Designing a minibinder against a putative tautomerase from Bacillota

Target, the putative tautomerase: MPFVRVGYMEQQYTEQDLSGISRCIMNALIEHFQVPPKDYFQVFHAHKQSEFYYSSDYLNVPRTDKLLYIQITMGSGRTTEQKKSFYQRLAALISIECKTRPEDVFVTLVETELEDWSFGNGLAQMIL

Starting minibinder: PPPPTRADRRLENGLVQDLFYVLEPDPGAVPAAREEALRAVREAGYRDPAEQNHRFPDLFRAIAYVEREARARQ

Backbone model:
Amino acid sequence: MPFVRVGYMEQQYTEQDLSGISRCIMNALIEHFQVPPKDYFQVFHAHKQSEFYYSSDYLNVPRTDKLLYIQITMGSGRTTEQKKSFYQRLAALISIECKTRPEDVFVTLVETELEDWSFGNGLAQMIL
Amino acid sequence: PPPPTRADRRLENGLVQDLFYVLEPDPGAVPAAREEALRAVREAGYRDPAEQNHRFPDLFRAIAYVEREARARQ
Repeated sequence: MPFVRVGYMEQQYTEQDLSGISRCIMNALIEHFQVPPKDYFQVFHAHKQSEFYYSSDYLNVPRTDKLLYIQITMGSGRTTEQKKSFYQRLAALISIECKTRPEDVFVTLVETELEDWSFGNGLAQMIL
Repeated sequence: PPPPTRADRRLENGLVQDLFYVLEPDPGAVPAAREEALRAVREAGYRDPAEQNHRFPDLFRAIAYVEREARARQ
């Protein structure tokens, strides 16, 4: 049950780049979290430079204006090892796709319960 | 009986997701997915059926639901 939000600085990525990043995220979700291909819910937000802030070096990770803020709200129950492999794979895929450095792939996972989701129609489809 | 722990709830959430994740692409695999979920519950130490139903109510509801949906899609 993943819902993806990607924040990026405007003009750093083309529409083709964003489409490729979308596929990279979905492929990593399929591979590491066994998400079915139709469970595909993502939004991308371009931010002006005045609305986009990051540390250039916190935890000894050098970052640039190509930083991607990737937040994934998901159902709980995946393991620490699955999450670690997901982070590594996602950074590798995005690096290949649009030459973004792995250091610019910033990921947070927000775990939720089954009852926290309505996929539409005002129903909680996972707990019917 | 004691309420489900956070670890119980976390196991349940993963198993329910796995059932729904099989239903869409391969409804014919639902019986095997059910067996795998019940095996995971036993491997976590819950072998008494009454305790299983008490600790994992959403799992057993999900099993019933995905079995109905799989039959309806055939």

All structures and binding effects described here were inferred by computation, and none was observed in an experiment.

1. Replacing the binder's Y21 with methionine (Y21→M) made predicted affinity fall sharply. From helix 1, the tyrosine had rested against target Q34, V35 and P36 and hydrogen-bonded to the backbone of target M1. The variant could not be placed reliably, so its contacts were unknown, but methionine offers neither a flat ring nor a hydroxyl. The starting design remained the current lead.

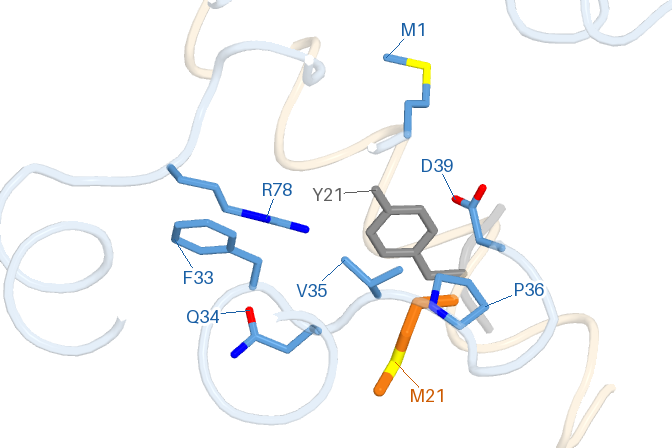
Binder Y21→M, with the old side chain in gray, the new one in orange and target residues, including M1, Q34, V35 and P36, in blue. Throughout, dashed lines are the polar contacts of just the one model drawn; only those that persist from model to model count as bonds in the text.

2. With R10→K in helix 1, the binder was predicted to bind more weakly. The arginine had formed a salt bridge with target E111 and a hydrogen bond to the backbone of target R78. Lysine lost both, while still lying against target G77 and near the like charge of target K83. Positive charge alone apparently could not stand in for arginine's longer, forked side chain.

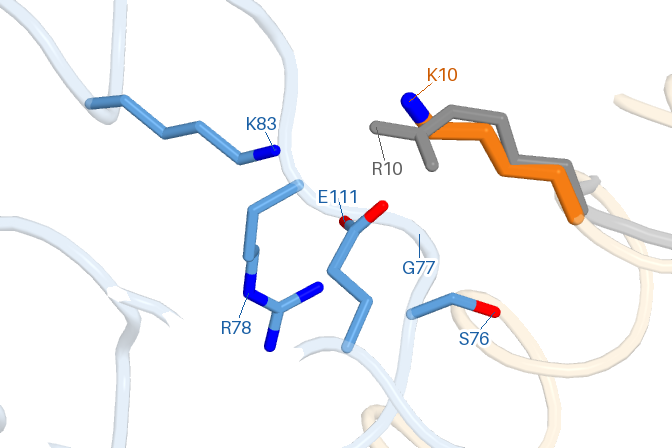
Binder R10→K beside target G77, R78, K83 and E111.

3. E24→N, further along helix 1, lowered predicted affinity. The glutamate had paired with target K38, and a neutral amide cannot make that salt bridge. This was a plausible cause, although the variant's modelled position was too uncertain to check it.

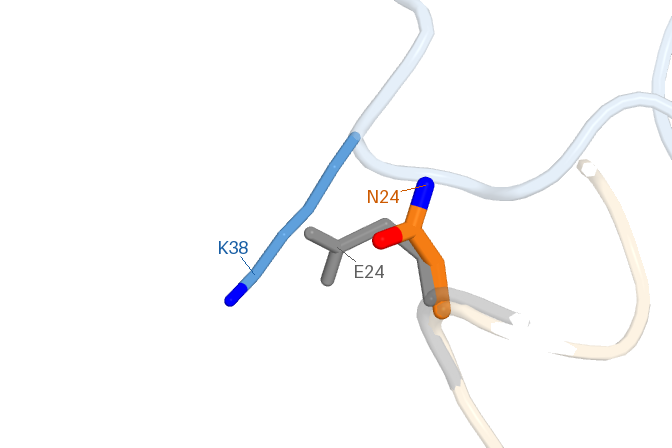
Binder E24→N with target K38.

4. A variant combining N13→S in helix 1 and A32→E in helix 2 was predicted to bind much more weakly. Binder N13 had hydrogen-bonded to target E113 and to the backbone of target L114, also packing against that leucine, while binder A32 had no lasting contact. No dependable bound arrangement emerged, and the loss could not be assigned to either replacement.

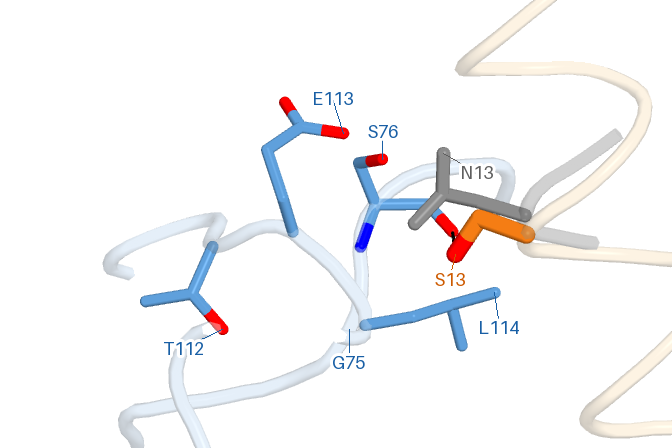
Binder N13→S near target S76, E113 and L114.

5. After R9→G in helix 1, predicted affinity fell steeply. The arginine had formed salt bridges with target E113 and E115. Glycine has nothing to offer that acidic patch and also tends to loosen helices. Either effect could have contributed, but the modelled complex was too uncertain to interpret.

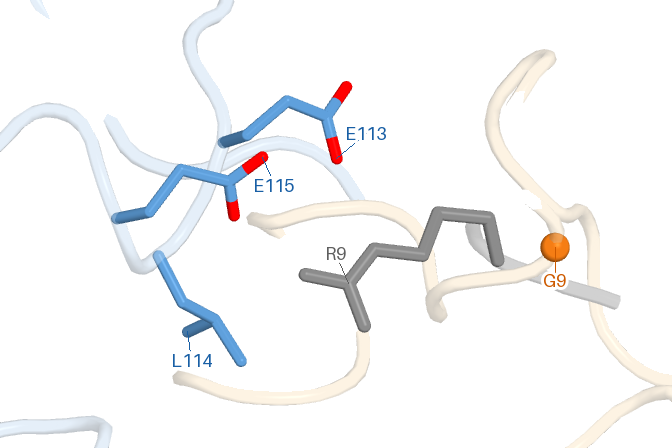
Binder R9→G, overlaid on the earlier design's pose, with target E113, L114 and E115.

6. The charge reversal R10→E gave a binder predicted to bind more weakly. The arginine's contacts with target G77, R78 and E111 disappeared, and the new carboxylate sat close to E111, probably turning attraction into repulsion. Nearby, binder N13 shifted a hydrogen bond from the backbone of target L114 to target S76.

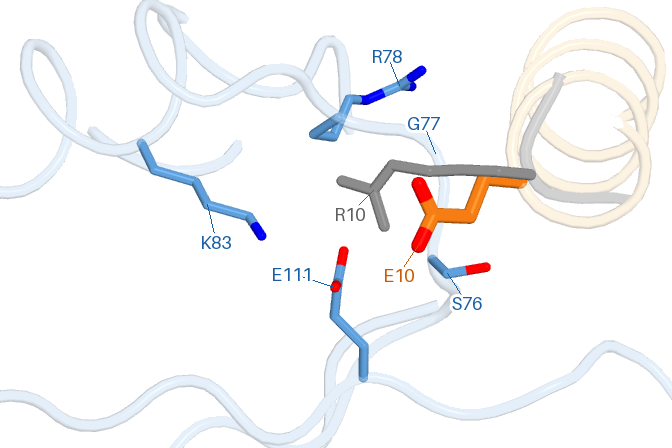
Binder R10→E among target G77, R78, K83 and E111.

7. D58→Y, in helix 4, raised predicted affinity. The aspartate had only grazed target L114 and I127, whereas tyrosine packed against both. A broad aromatic ring likely suited these nonpolar side chains better than a short, charged group did. Binder N13 again traded its bond to the target L114 backbone for one to target S76, and binder R61 stopped packing against target L128. This variant became the current lead.

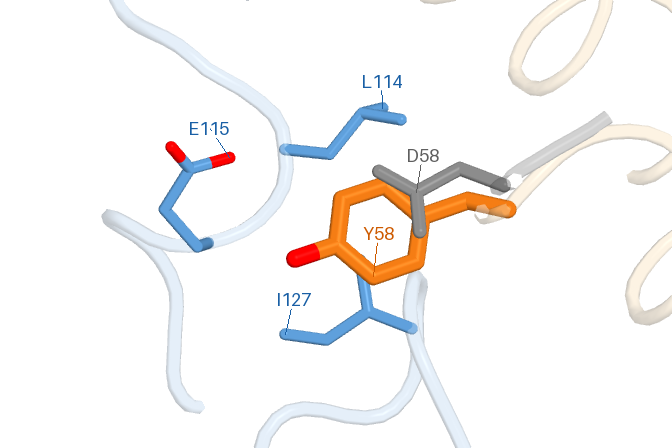
Binder D58→Y next to target L114, E115 and I127.

8. With D18→Q in helix 1, the design was predicted to bind far more weakly than the current lead. The aspartate's salt bridge to target R78 was gone, and glutamine merely brushed target Q34. Binder Q17 picked up a hydrogen bond to target R78, and binder N13 switched back from target S76 to the L114 backbone. These adjustments apparently could not replace a negative charge opposite the arginine.

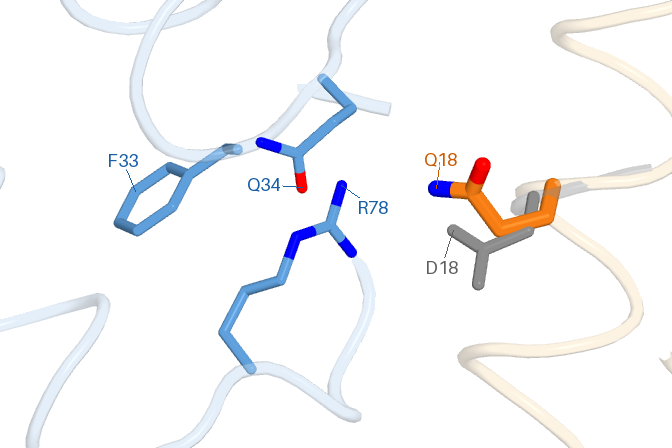
Binder D18→Q with target F33, Q34 and R78.

9. When P25→R in helix 1 was paired with A32→E in helix 2, predicted affinity rose. The proline had no persistent contact in the current lead, but arginine lay against target P36 and hydrogen-bonded to the backbone of target V35. Binder E24 also gained packing against P36, while binder position 32 still made no lasting contact. Removing a proline may have helped the helix too, but neither replacement was tested alone. Both were carried forward in the current lead.

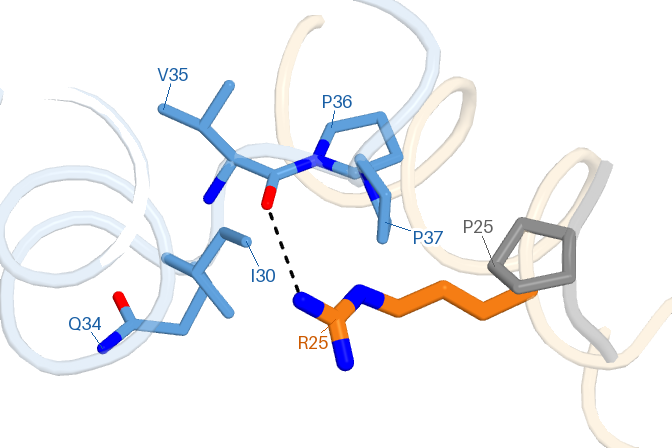
Binder P25→R alongside target Q34, V35, P36 and P37.

10. Shortening the acid with E24→D made predicted affinity fall. In the current lead, the glutamate lay against target P36 and K38, and aspartate kept only the P36 contact. Since the charge was unchanged, reach seemed to matter here, which would also fit the earlier result with the similarly short asparagine.

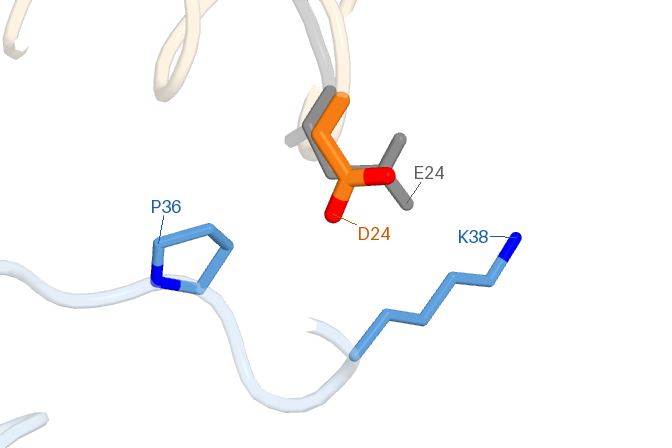
Binder E24→D beside target P36 and K38.

11. The Y21→F variant was predicted to bind much more weakly. Phenylalanine preserved the packing against target Q34, V35 and P36, but without a hydroxyl it could not bond to the backbone of target M1. Binder R25 also moved from target V35 and P36 to P37. The ring alone thus appeared insufficient, whether through the missing bond or the accompanying shift.

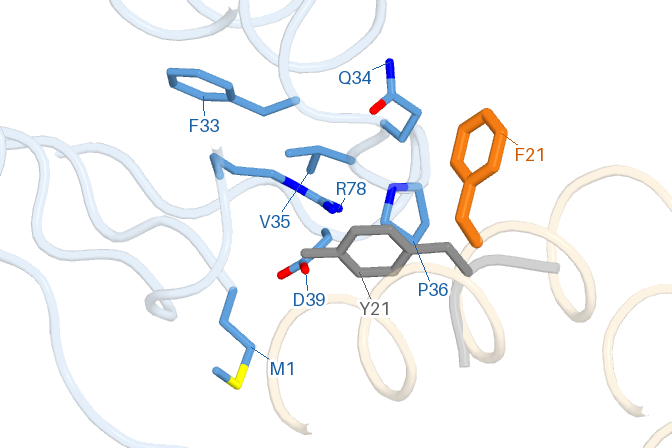
Binder Y21→F with target M1, Q34, V35 and P36.

12. Y58→H and I63→R, made together in helix 4, produced a large fall in predicted affinity. Histidine still touched target L114 and I127, and binder position 63 had no steady contact before or after, so the contacts did not explain the result. A smaller, more polar ring might cover that patch less well, or arginine might disturb the binder's own packing, but these possibilities were not separated.

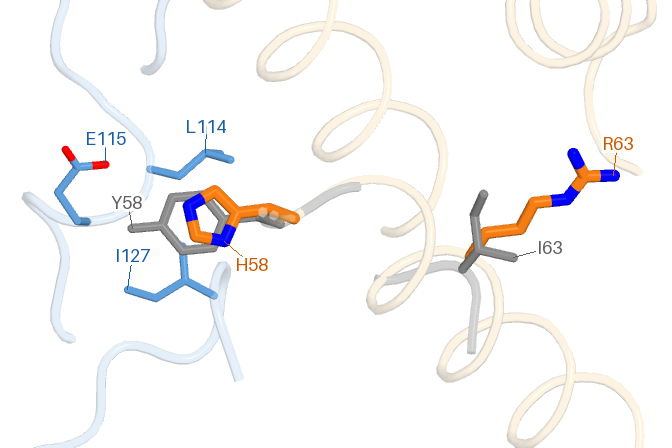
The binder variant with Y58→H and I63→R, shown near target L114, E115 and I127.

13. R61→A in helix 4 left predicted affinity about the same. In the current lead, the arginine hydrogen-bonded to the backbone of target I127, while alanine made only glancing contact with target L128. That bond seemed to add little, perhaps because water could satisfy the same groups. The binder kept R61.

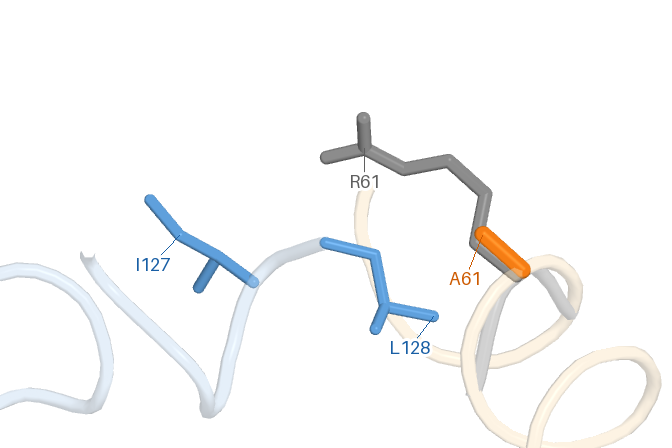
Binder R61→A near target I127 and L128.

14. With N13→S as the only replacement, the binder was predicted to bind more tightly. Asparagine had hydrogen-bonded to target S76 and E113. Serine gave up E113 but bonded to both the side chain and backbone of S76 and stayed against target L114, suggesting that a compact hydroxyl fitted well there. This variant became the current lead. It contained both S13 and E32, the binder pair that fared badly in variant 4, so their effect apparently depended on the background, which now included Y58 and R25.

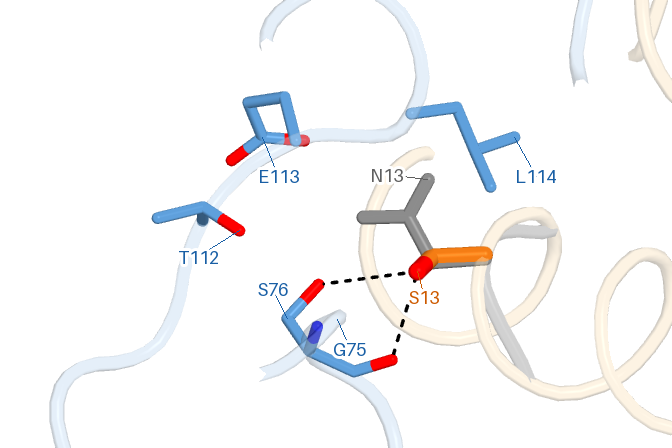
Binder N13→S with target G75, S76, E113 and L114.

15. R10→V sent predicted affinity sharply down. Valine scarcely reached target S76 and G77, and lost the arginine's salt bridge to target E111 and its bond to the target R78 backbone. Further along the helix, binder Y21 and R25 also lost their hydrogen bonds to the target backbone. A short, branched residue here may therefore have altered how the whole helix sat.

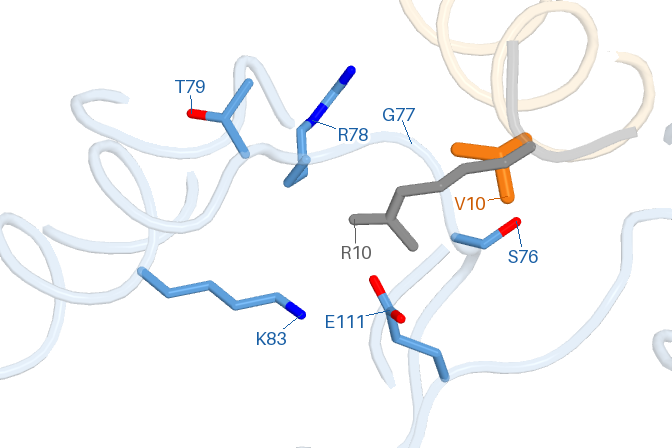
Binder R10→V among target S76, G77, R78 and E111.

16. The R25→L variant was predicted to bind about as tightly as the current lead. Arginine had packed against target Q34 and P36 and bonded to the backbones of target Q34 and V35, whereas leucine retained only the P36 contact. Those hydrogen bonds appeared dispensable, a reason not to credit them with the gain in variant 9. R25 stayed in the binder.

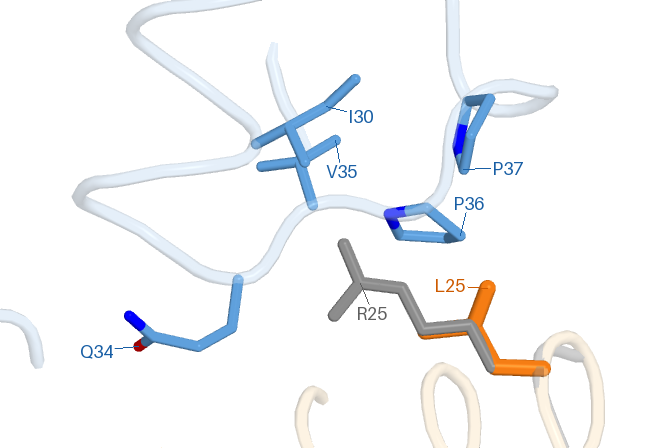
Binder R25→L beside target Q34, V35 and P36.

17. Following F20→R in helix 1, predicted affinity was essentially unchanged. Arginine kept the phenylalanine's contact with target M126, plausibly through its aliphatic stem, and added a hydrogen bond to the backbone of target Q125. Meanwhile, binder Y21 and R25 lost their bonds to the target backbone, so gains and losses may have cancelled. The replacement was not carried forward.

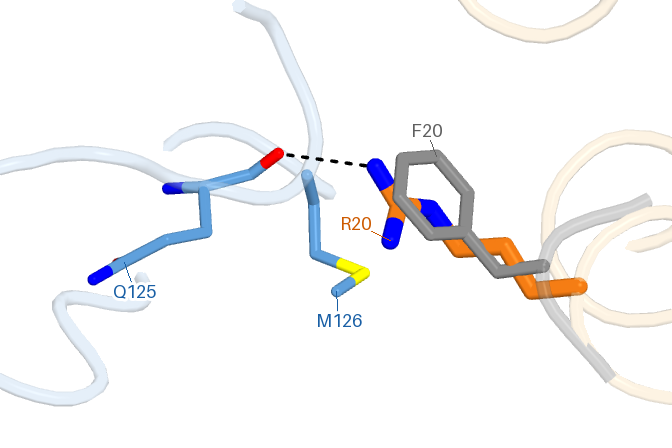
Binder F20→R with target Q125 and M126.

18. Enlarging the ring with Y21→W gave a design predicted to bind far more weakly. Tryptophan still covered target Q34, V35 and P36 but made no bond to target M1, and binder R25 lost its backbone bonds and its packing against P36. Together with methionine and phenylalanine, this suggested a preference for tyrosine's combination of shape and hydroxyl. The M1 bond was probably not the whole explanation, since variant 17 lost it at no net cost.

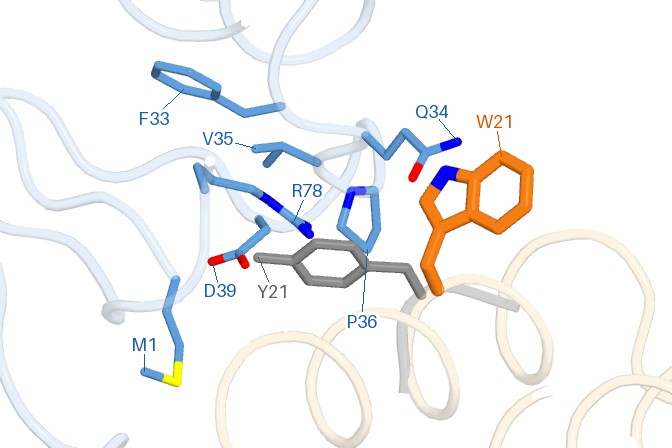
Binder Y21→W near target M1, Q34, V35 and P36.

19. With R9→Y and E24→R together in helix 1, predicted affinity fell a long way. Binder R9 had formed salt bridges with target E113 and E115, and binder E24 with target K38. The replacements removed the charge facing the acids and put a positive one where the lysine's partner had been. Either could have hurt, but the variant had no trustworthy placement and the effects could not be separated.

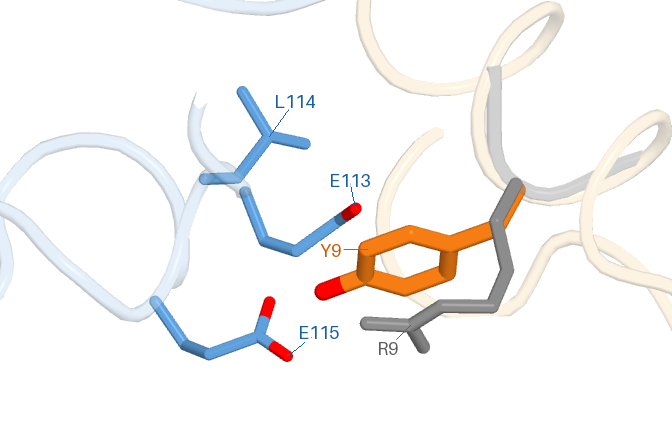
Binder R9→Y, overlaid on the earlier design's pose, with target E113, L114 and E115.

The best design overall was variant 14, which carried N13→S, P25→R, A32→E and D58→Y. It was predicted to bind much more tightly than the starting design, and its interface was modelled with confidence.

Final minibinder: PPPPTRADRRLESGLVQDLFYVLERDPGAVPEAREEALRAVREAGYRDPAEQNHRFPYLFRAIAYVEREARARQ

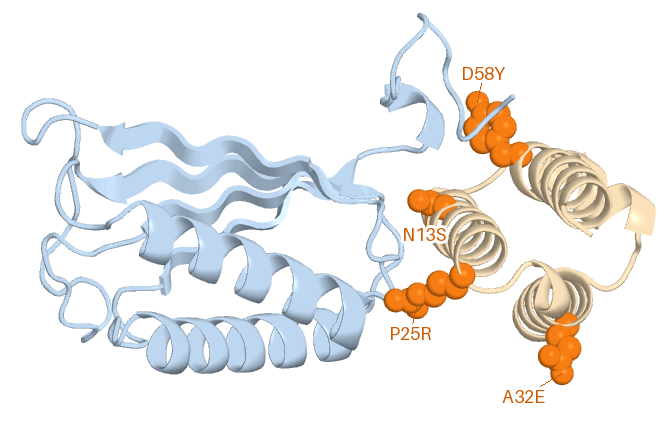
The final complex, with the target in pale blue, the binder in pale orange and the side chains that differ from the start as orange spheres.

For this target, the predictions favored an interface carried mainly by binder helix 1, with well-matched charges. That meant arginine at binder position 9 facing target E113 and E115, arginine at 10 reaching target E111 and the R78 backbone, aspartate at 18 opposite target R78, and glutamate at 24 long enough to meet target K38. They strongly favored tyrosine at 21, against target M1 and Q34 to P36. Serine at 13 suited target S76, though that benefit appeared only in the later background. Binder V16 and Q17 also sat in the interface but were never varied.

On helix 4, the predictions preferred tyrosine to aspartate at binder position 58, over target L114 and I127. Binder positions 20, 25 and 61 were more forgiving, accepting arginine, leucine and alanine respectively, and the separate value of binder E32 remained unknown. The changes to avoid, as far as predicted affinity went, were removing or reversing the paired charges, shortening side chains that had to reach a charged partner, and assuming that similar residues were interchangeable, as in R10→K, E24→D and Y21→F.